The binder covers a largely nonpolar patch on a scytalone dehydratase-like domain-containing protein from Aspergillus. Aromatic and aliphatic side chains from the target's helices, strands and loops form this surface, alongside exposed backbone and a short acidic stretch.

Target sequence: MSDPTIPLACQNLLHDWANCLDTKSWDRMPAIFAPKIDLDYSALGHVKATAVEPSVYIDRYSGPGQLGNPEIQSHHFVGACKWTRESESDVRVIFQIMAVHRRAPPDGGAAVFATGHGVNTMDFALIDGEWKIAAIKVGVLFMEGDFEGIFKA

Starting minibinder, 74 residues: GPIEVALTARDARDARLRLGLILFHLGDDVIVRVPPSEDEEFLRQVRELVERFGFPSYFYDSEEEFEEFLRRNE

Modelled complex:
């Protein structure tokens, strides 16, 4: 492969991934993923999952104990990106991310916040003429705030 | 299937931070696998934390079994 061009579609998929999480658009998330995806959570421990269905990822976040809870607001802020065209059919991005979470009591008490800071890797594959997210690797720099207050009932 | 994570932490404060990271990125249906330790107070604190966070968990008594889990999940 000699073409270094990064498809706009891949850049839009990165945006859509963050936006779907933040808007809780669970019904739209399957369309951004390849039929099988690789998930690398090794930064959190010895966890890898290869060639799994996207529902493994989506169901993890869409539950009422996670971002599916309407009391939890999130902002997956994507910062600087380093894009690489790996081949005619493969693209990689390494990106800075702040995943901000806020939970406010309904009656106006003090909000609880928790933020994860990291550097993620995402791989994209060209499948049947369409670019799709094929892999996500989580990278952790540090976390701040009250994660128990965000995710516990 | 469920995701499984090894909790390799130096002390209870580190364990709490790592459990929080797991909760943020993976949710609470992740199985937390705890290595054996001779520090019984640390294990007591980790059991309390894991239970409070609501993680399903497994505490290893054997270094060999824990190392086999690690190899299986490379």
């Amino acid at each position: 492969m000699s073409d270094p061009t990064i498809p706009l579609a891949c850049q839009n998929l990165l945006h859509d991934w963050a936006n779907c999480l933040d808007t809780k658009s669970w019904d739209r998330m399957p369309a951004i993923f390849a039929p099988k995806i690789d998930l690398d959570y090794s930064a959190l421990g010895h966890v890898k999952a290869t060639a799994v269905e996207p529902s493994v990822y989506i169901d993890r976040y869409s539950g009422p104990g996670q971002l599916g809870n309407p009391e939890i607001q999130s902002h997956h802020f994507v910062g600087a990106c380093k894009w690489t065209r790996e081949s005619e059919s493969d693209v990689r991005v390494i990106f800075q991310i702040m995943a901000v979470h806020r939970r406010a009591p309904p009656d106006g008490g003090a909000a609880v916040f928790a933020t994860g800071h990291g550097v993620n890797t995402m791989d994209f594959a060209l499948i049947d003429g369409e670019w799709k997210i094929a892999a996500i690797k989580v990278g952790v720099l540090f976390m701040e705030g009250d994660f128990e207050g965000i995710f516990k009932a | 299937g469920p995701i499984e994570v090894a909790l390799t932490a130096r002390d209870a404060r580190d364990a709490r931070l790592r459990l929080g990271l797991i909760l943020f990125h993976l949710g609470d249906d992740v199985i937390v696998r705890v290595p054996p330790s001779e520090d019984e107070e640390f294990l007591r604190q980790v059991r309390e934390l894991v239970e409070r966070f609501g993680f399903p968990s497994y505490f290893y008594d054997s270094e060999e079994e824990f190392e086999e889990f690690l190899r299986r999940n490379e």

All structures and binding effects here are model predictions, and experiments might show otherwise.

The binder's first helix supplies much of the starting interface, setting L17, L21, L23, F24, H25 and L26 against target residues including Y41, L44, M143, F147 and F151. Its first strand lies along target V47, while binder R16 and R52 form salt bridges with target E148. Each variant mutates the current lead, initially the starting design, and is compared with it.

## Variant 1

Annotation for F24→H: predicted to be a neutral change. In the first helix, phenylalanine rests against target H101, F147 and F151. Histidine keeps target F151, meets Y61 and L67, and hydrogen-bonds to Q66, while binder H25 gains a hydrogen bond to target Y61. The new contacts may offset those lost. The mutation is not kept.

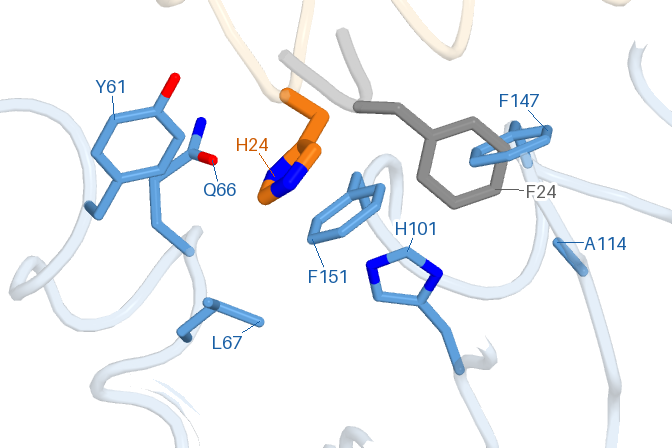
F24→H near target Y61, Q66, H101 and F151, with the old side chain gray, the new one orange and target residues blue. Only one of the repeated predictions is pictured each time, with dashes for its possible hydrogen bonds; some don't hold up in repeat predictions, and the text doesn't count them.

## Variant 2

If we introduce H25→Y, we expect steady binding. Tyrosine retains this helix position's contacts with target L44 and V138 and its backbone hydrogen bond to Y61, and also reaches target Y41 and V140. There seems to be room for a larger ring, but no clear benefit, so the lead stands.

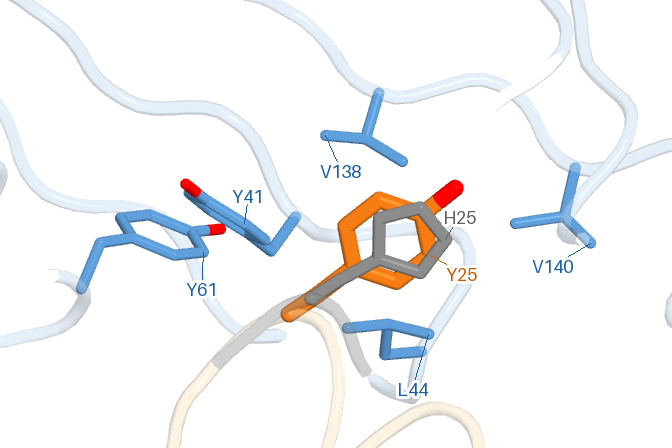
H25→Y among target Y41, L44, Y61, V138 and V140.

## Variant 3

Carrying L26→G, the binder is predicted to be severely impaired in binding relative to the current lead. This first-helix leucine nestles against target Y41, L44 and R60, and without it no reliable complex emerges. Glycine removes the nonpolar side chain and tends to loosen helices, either of which could explain the loss.

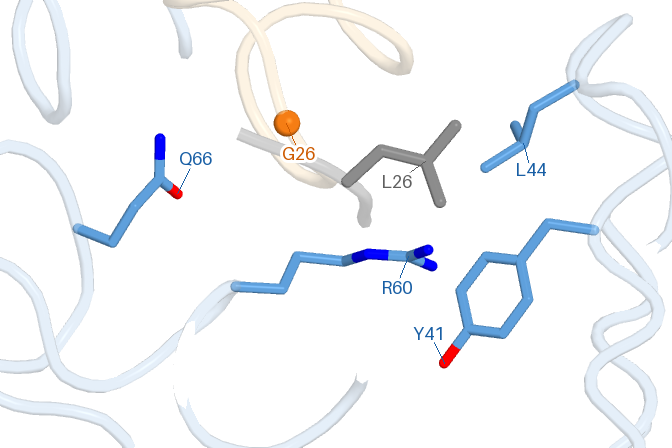
L26→G beside target Y41, L44, R60 and Q66.

## Variant 4

If the binder undergoes A6→N/G20→I, its complex with the target is expected to form far less readily. A6, on the first strand, grazes target L44, G45 and H46, and G20, in the first helix, grazes M143 and F147. The variant cannot be placed with confidence. Larger side chains may crowd these spots, though neither mutation is tested alone.

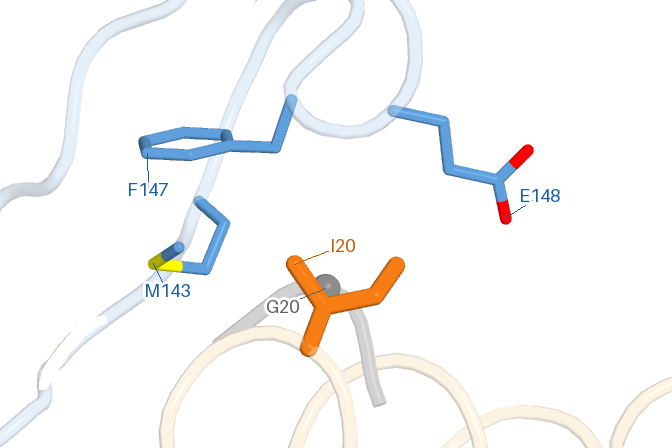
G20→I facing target M143, F147 and E148.

## Variant 5

Summary for F24→T/F53→N: a neutral change in predicted binding. Threonine keeps target F147 and makes a backbone hydrogen bond to Q66, but gives up H101 and F151. In the second helix, N53 stays against target E148 and adds hydrogen bonds with E148 and K152. Binder H25 gains a bond to target Y61, while binder R16 loses its salt bridge. These exchanges appear to balance, and the lead is unchanged.

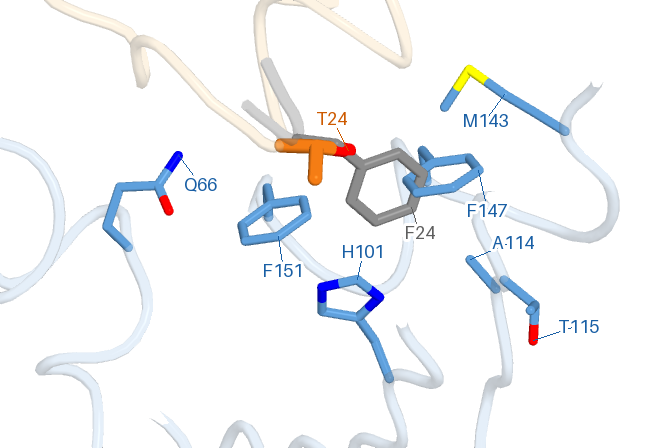
F24→T near target Q66, H101, F147 and F151.

## Variant 6

Annotation for F53→E: predicted to be a worse binder. Phenylalanine lies against target E148, and the glutamate variant has no dependable placement. Since uncharged asparagine is tolerated here in variant 5, repulsion from target E148 is a likelier cause than loss of the ring.

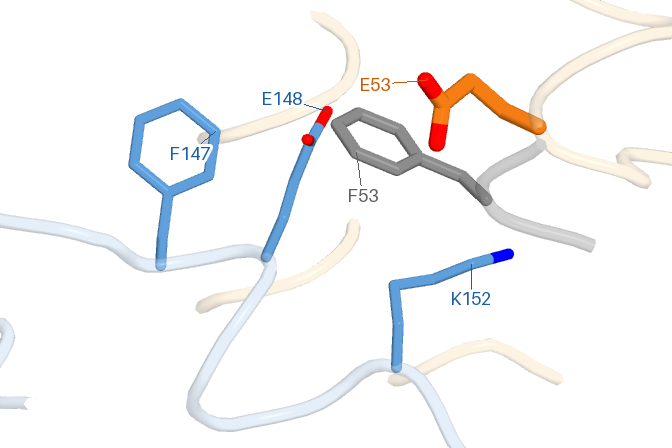
F53→E beside target F147, E148 and K152.

## Variant 7

If we introduce L21→Y/L23→H, the model shows much looser binding. On the first helix, L21 fits against target L44, V140 and M143, while L23 contacts F151 and makes a backbone hydrogen bond to Q66. The new binding mode is uncertain. Tyrosine may be too large or polar for position 21, but histidine could also contribute.

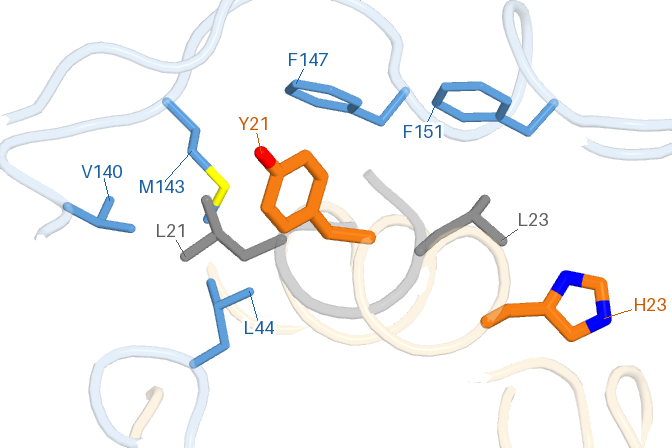
L21→Y/L23→H with target L44, V140, M143, F147 and F151.

## Variant 8

Carrying L17→N/L23→R, the binder is greatly improved in predicted binding and becomes the current lead. Where L17 only touches target M143, asparagine also meets F147 and hydrogen-bonds to the backbone of G145 and F147. R23 preserves leucine's contacts with target Q66 and F151.

The binder also shifts: its R16 gains a salt bridge with target D146, and its E4 pairs with the backbone of target V47. Binder L21 loses target V140, and binder F24 loses H101 and F147. An amide satisfying exposed backbone is a plausible source of the gain, but the two mutations cannot be credited separately.

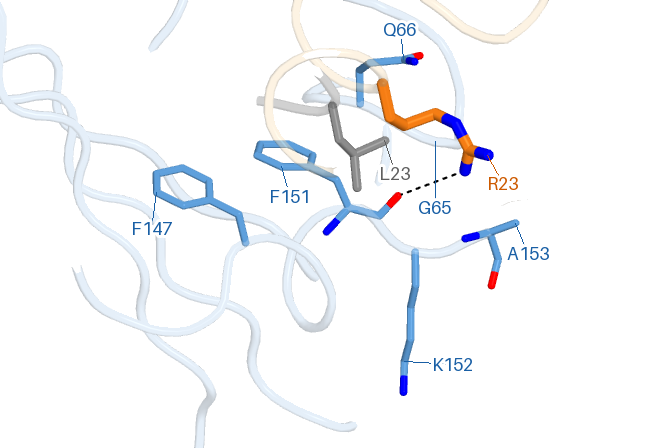
L23→R near target G65, Q66, F151 and K152.

## Variant 9

If the binder undergoes R13→E/R33→H, its complex is predicted to form more readily. Neither arginine has a persistent target contact. E13, in the first helix, just brushes target G145, and H33, on the second strand, remains unengaged. Binder H25 picks up target V138, but the contacts do not clearly explain the gain. Both mutations join the lead.

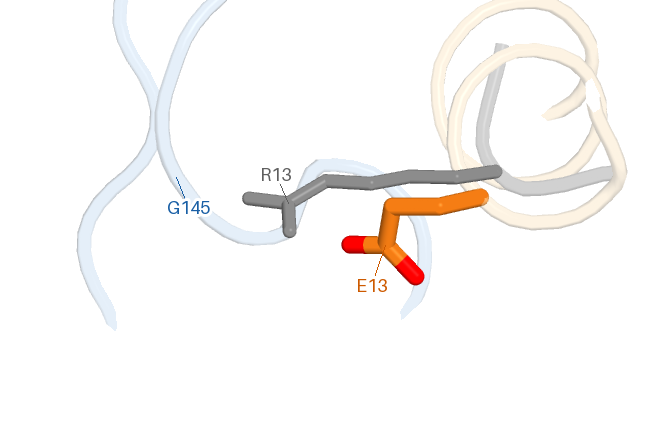
R13→E beside target G145.

## Variant 10

Summary for L21→V: a large setback in predicted binding. In the current lead, leucine spans target L44, V140, M143 and F147, and with valine the model finds no convincing arrangement. Valine is shorter and less suited to helices, which suggests that nonpolar character alone is insufficient here.

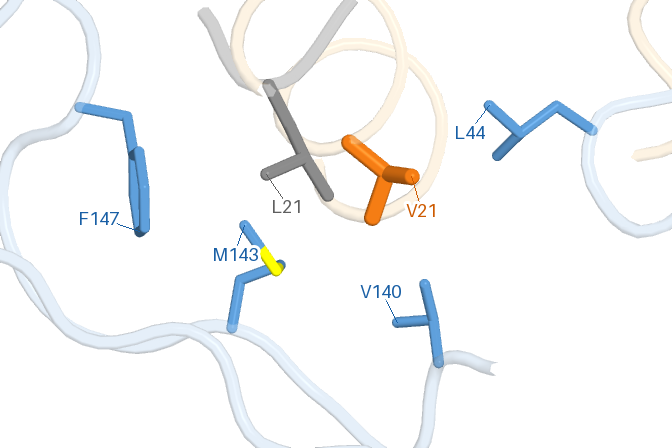
L21→V among target L44, V140, M143 and F147.

## Variant 11

Annotation for R16→N: predicted to be a far worse binder. Arginine bridges from the first helix to target D146 and E148, whereas the short, neutral asparagine holds no lasting contact. Binder N17 also loses its hydrogen bonds to target G145 and F147, so the salt bridges may help position it. New contacts from binder F24 to target Q66 and H101 do not compensate.

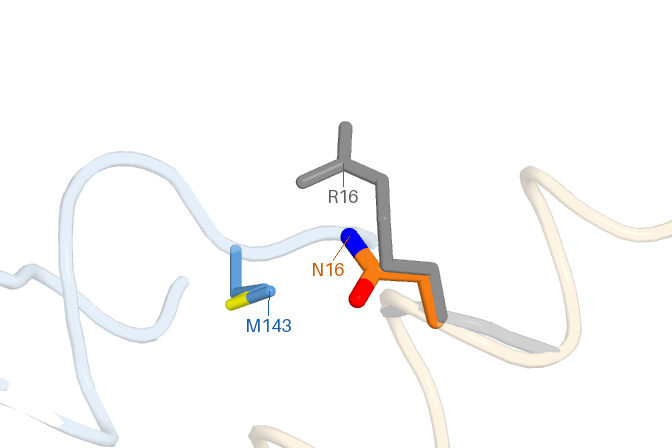
R16→N near target M143, with the old binder laid onto the new pose.

## Variant 12

If we introduce V5→M/F53→E, we expect much looser binding. V5, on the first strand, sits against target G45 and V47, and F53 against target E148. The variant yields no trustworthy complex. Glutamate is already unfavorable in variant 6, and the longer methionine may add crowding, though its share is unknown.

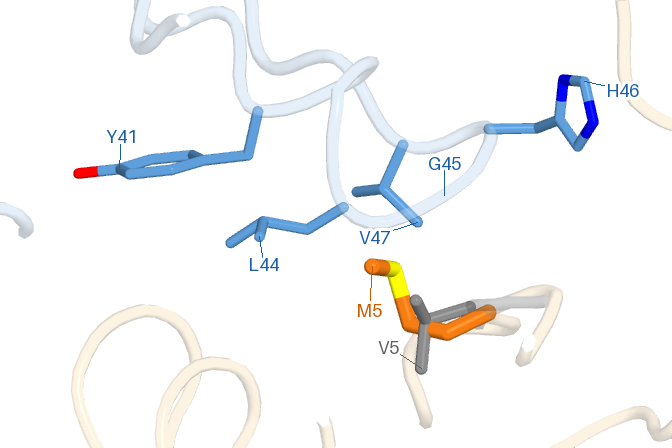
V5→M alongside target L44, G45, H46 and V47.

## Variant 13

Carrying T8→L, the binder is improved in modelled binding over the current lead. This loop threonine has no regular target partner, and leucine only skims target H46. A little extra nonpolar contact may help, but so light a touch explains little. The mutation is carried forward.

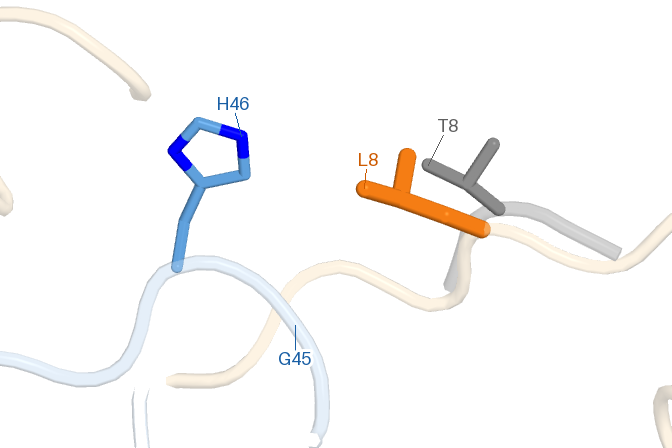
T8→L near target G45 and H46.

## Variant 14

If the binder undergoes H25→F/Q45→E, its complex is expected to form far less readily. Phenylalanine keeps histidine's contacts with target Y41, L44 and V138 but loses the hydrogen bond to Y61. Binder position 45, in the second helix, has no steady contact before or after. Binder V5 and A6 lose target G45, while binder F24 gains Q66 and H101. The missing polar group is a reasonable suspect, though the added charge may also matter.

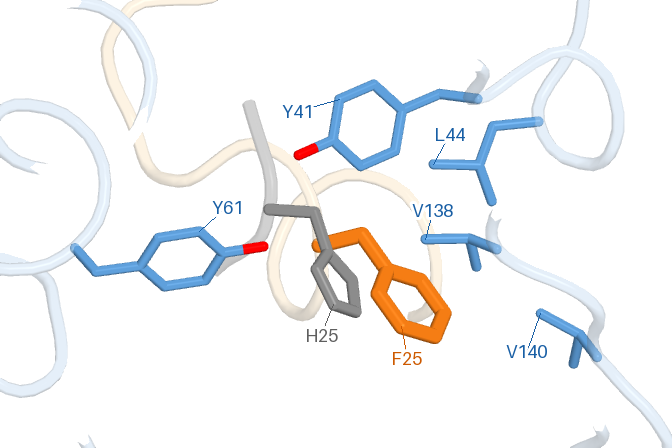
H25→F among target Y41, L44, Y61 and V138.

## Variant 15

Summary for H25→Y/R52→Y: a major predicted setback. In the lead, H25 hydrogen-bonds to target Y61, and R52, in the second helix, pairs with target E148. The variant's placement is unresolved. Tyrosine at 25 is neutral in variant 2, which points toward the lost arginine charge, although that comparison uses an earlier lead.

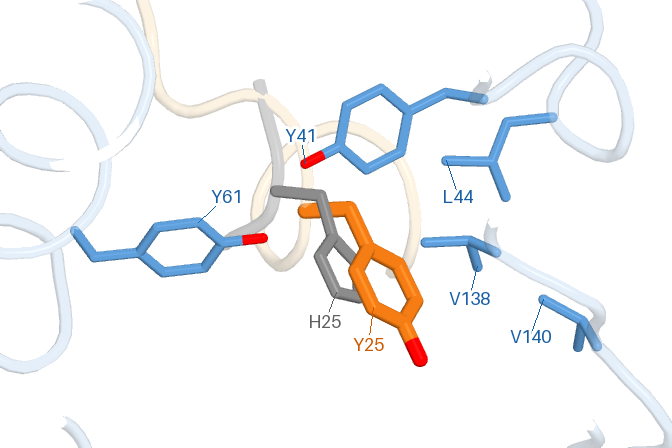
H25→Y beside target Y41, L44, Y61 and V140.

## Variant 16

Annotation for D28→T/E74→D: computed to be a much worse binder. Both are loop positions. Threonine loses a faint contact with target Q66, and the shorter acid at 74 brushes target V47 instead of K48. Binder I3 and V5 gain target H46, while binder V5, A6 and R16 lose packing against target V47, G45 and E148, respectively. The mutated residues' own contacts do not explain so large a drop.

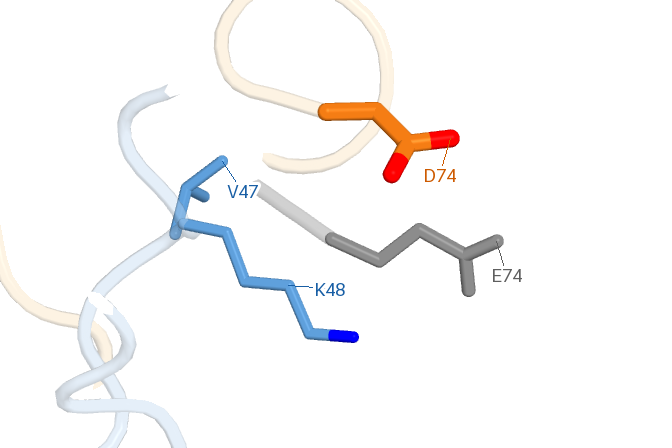
E74→D near target V47 and K48.

## Variant 17

If we introduce I3→W/E13→N, the prediction is far looser binding. On the first strand, tryptophan trades light contacts with target V47 and R60 for packing against Y41 and A49, while N13 loses touch with target G45. Binder H25 adds contacts with target R60 and Y61, but binder N73 loses its hydrogen bond to the backbone of target H46. The bulky ring may disturb the fit, though the cause is not isolated.

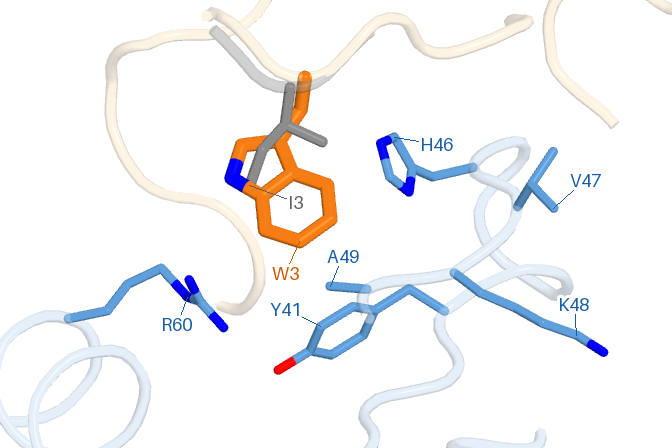
I3→W among target Y41, V47, A49 and R60.

## Variant 18

Carrying A6→V/L26→F, the binder is impaired in predicted binding relative to the current lead. Valine keeps the backbone hydrogen bond with target G45 but loses alanine's close packing there. Phenylalanine retains target Y41 and L44 and adds H46. Binder I3, E4 and L8 gain contacts, while binder V5, L21 and H25 lose target V47, V140 and V138, respectively. Extra bulk at either site may ease the helix off its nonpolar seat.

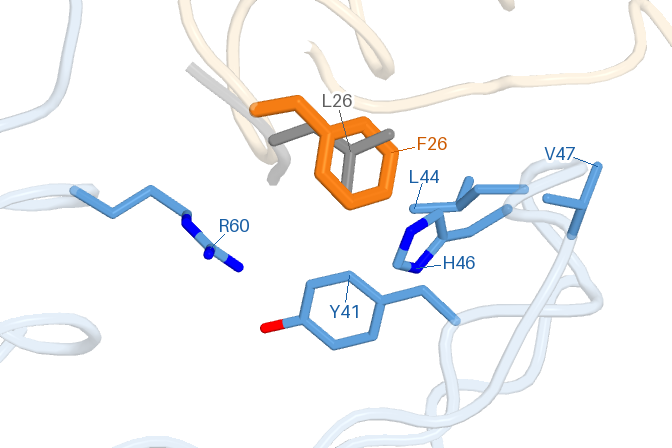
L26→F beside target Y41, L44, H46 and V47.

## The final design

The best design is variant 13, which carries T8→L/R13→E/L17→N/L23→R/R33→H and is predicted to bind far better than the start, in a confidently modelled complex.

Final sequence: GPIEVALLARDAEDARNRLGLIRFHLGDDVIVHVPPSEDEEFLRQVRELVERFGFPSYFYDSEEEFEEFLRRNE

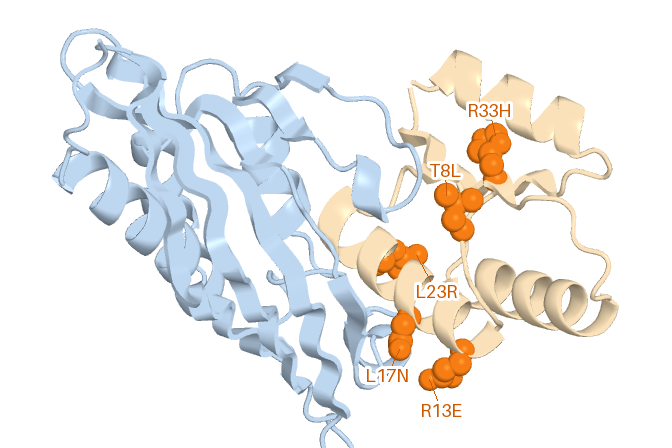
The whole final complex, with the target pale blue, the binder pale orange and side chains that differ from the start as orange spheres.

## What this target wants

The predictions favor a helix with leucines at binder positions 21 and 26, covering the nonpolar surface around target L44. Between them, binder H25 combines ring contact with a hydrogen bond to target Y61. On the first strand, compact V5 and A6 suit the close approach to target G45.

At the acidic stretch, the predictions favor binder R16 and R52 opposite target D146 and E148, and an asparagine at 17 to bond with target backbone, tested only together with R23. Leucine at 8 and the E13/H33 pair also help, for unclear reasons. Binder position 24 appears tolerant, at least in the starting design.

The predictions argue against shortening binder L21, stripping the side chain from L26, removing the charge of R16 or placing an acid at 53. Added bulk at binder positions 3, 5, 6, 20, 21 and 26 also looks risky, though that evidence comes only from paired mutations.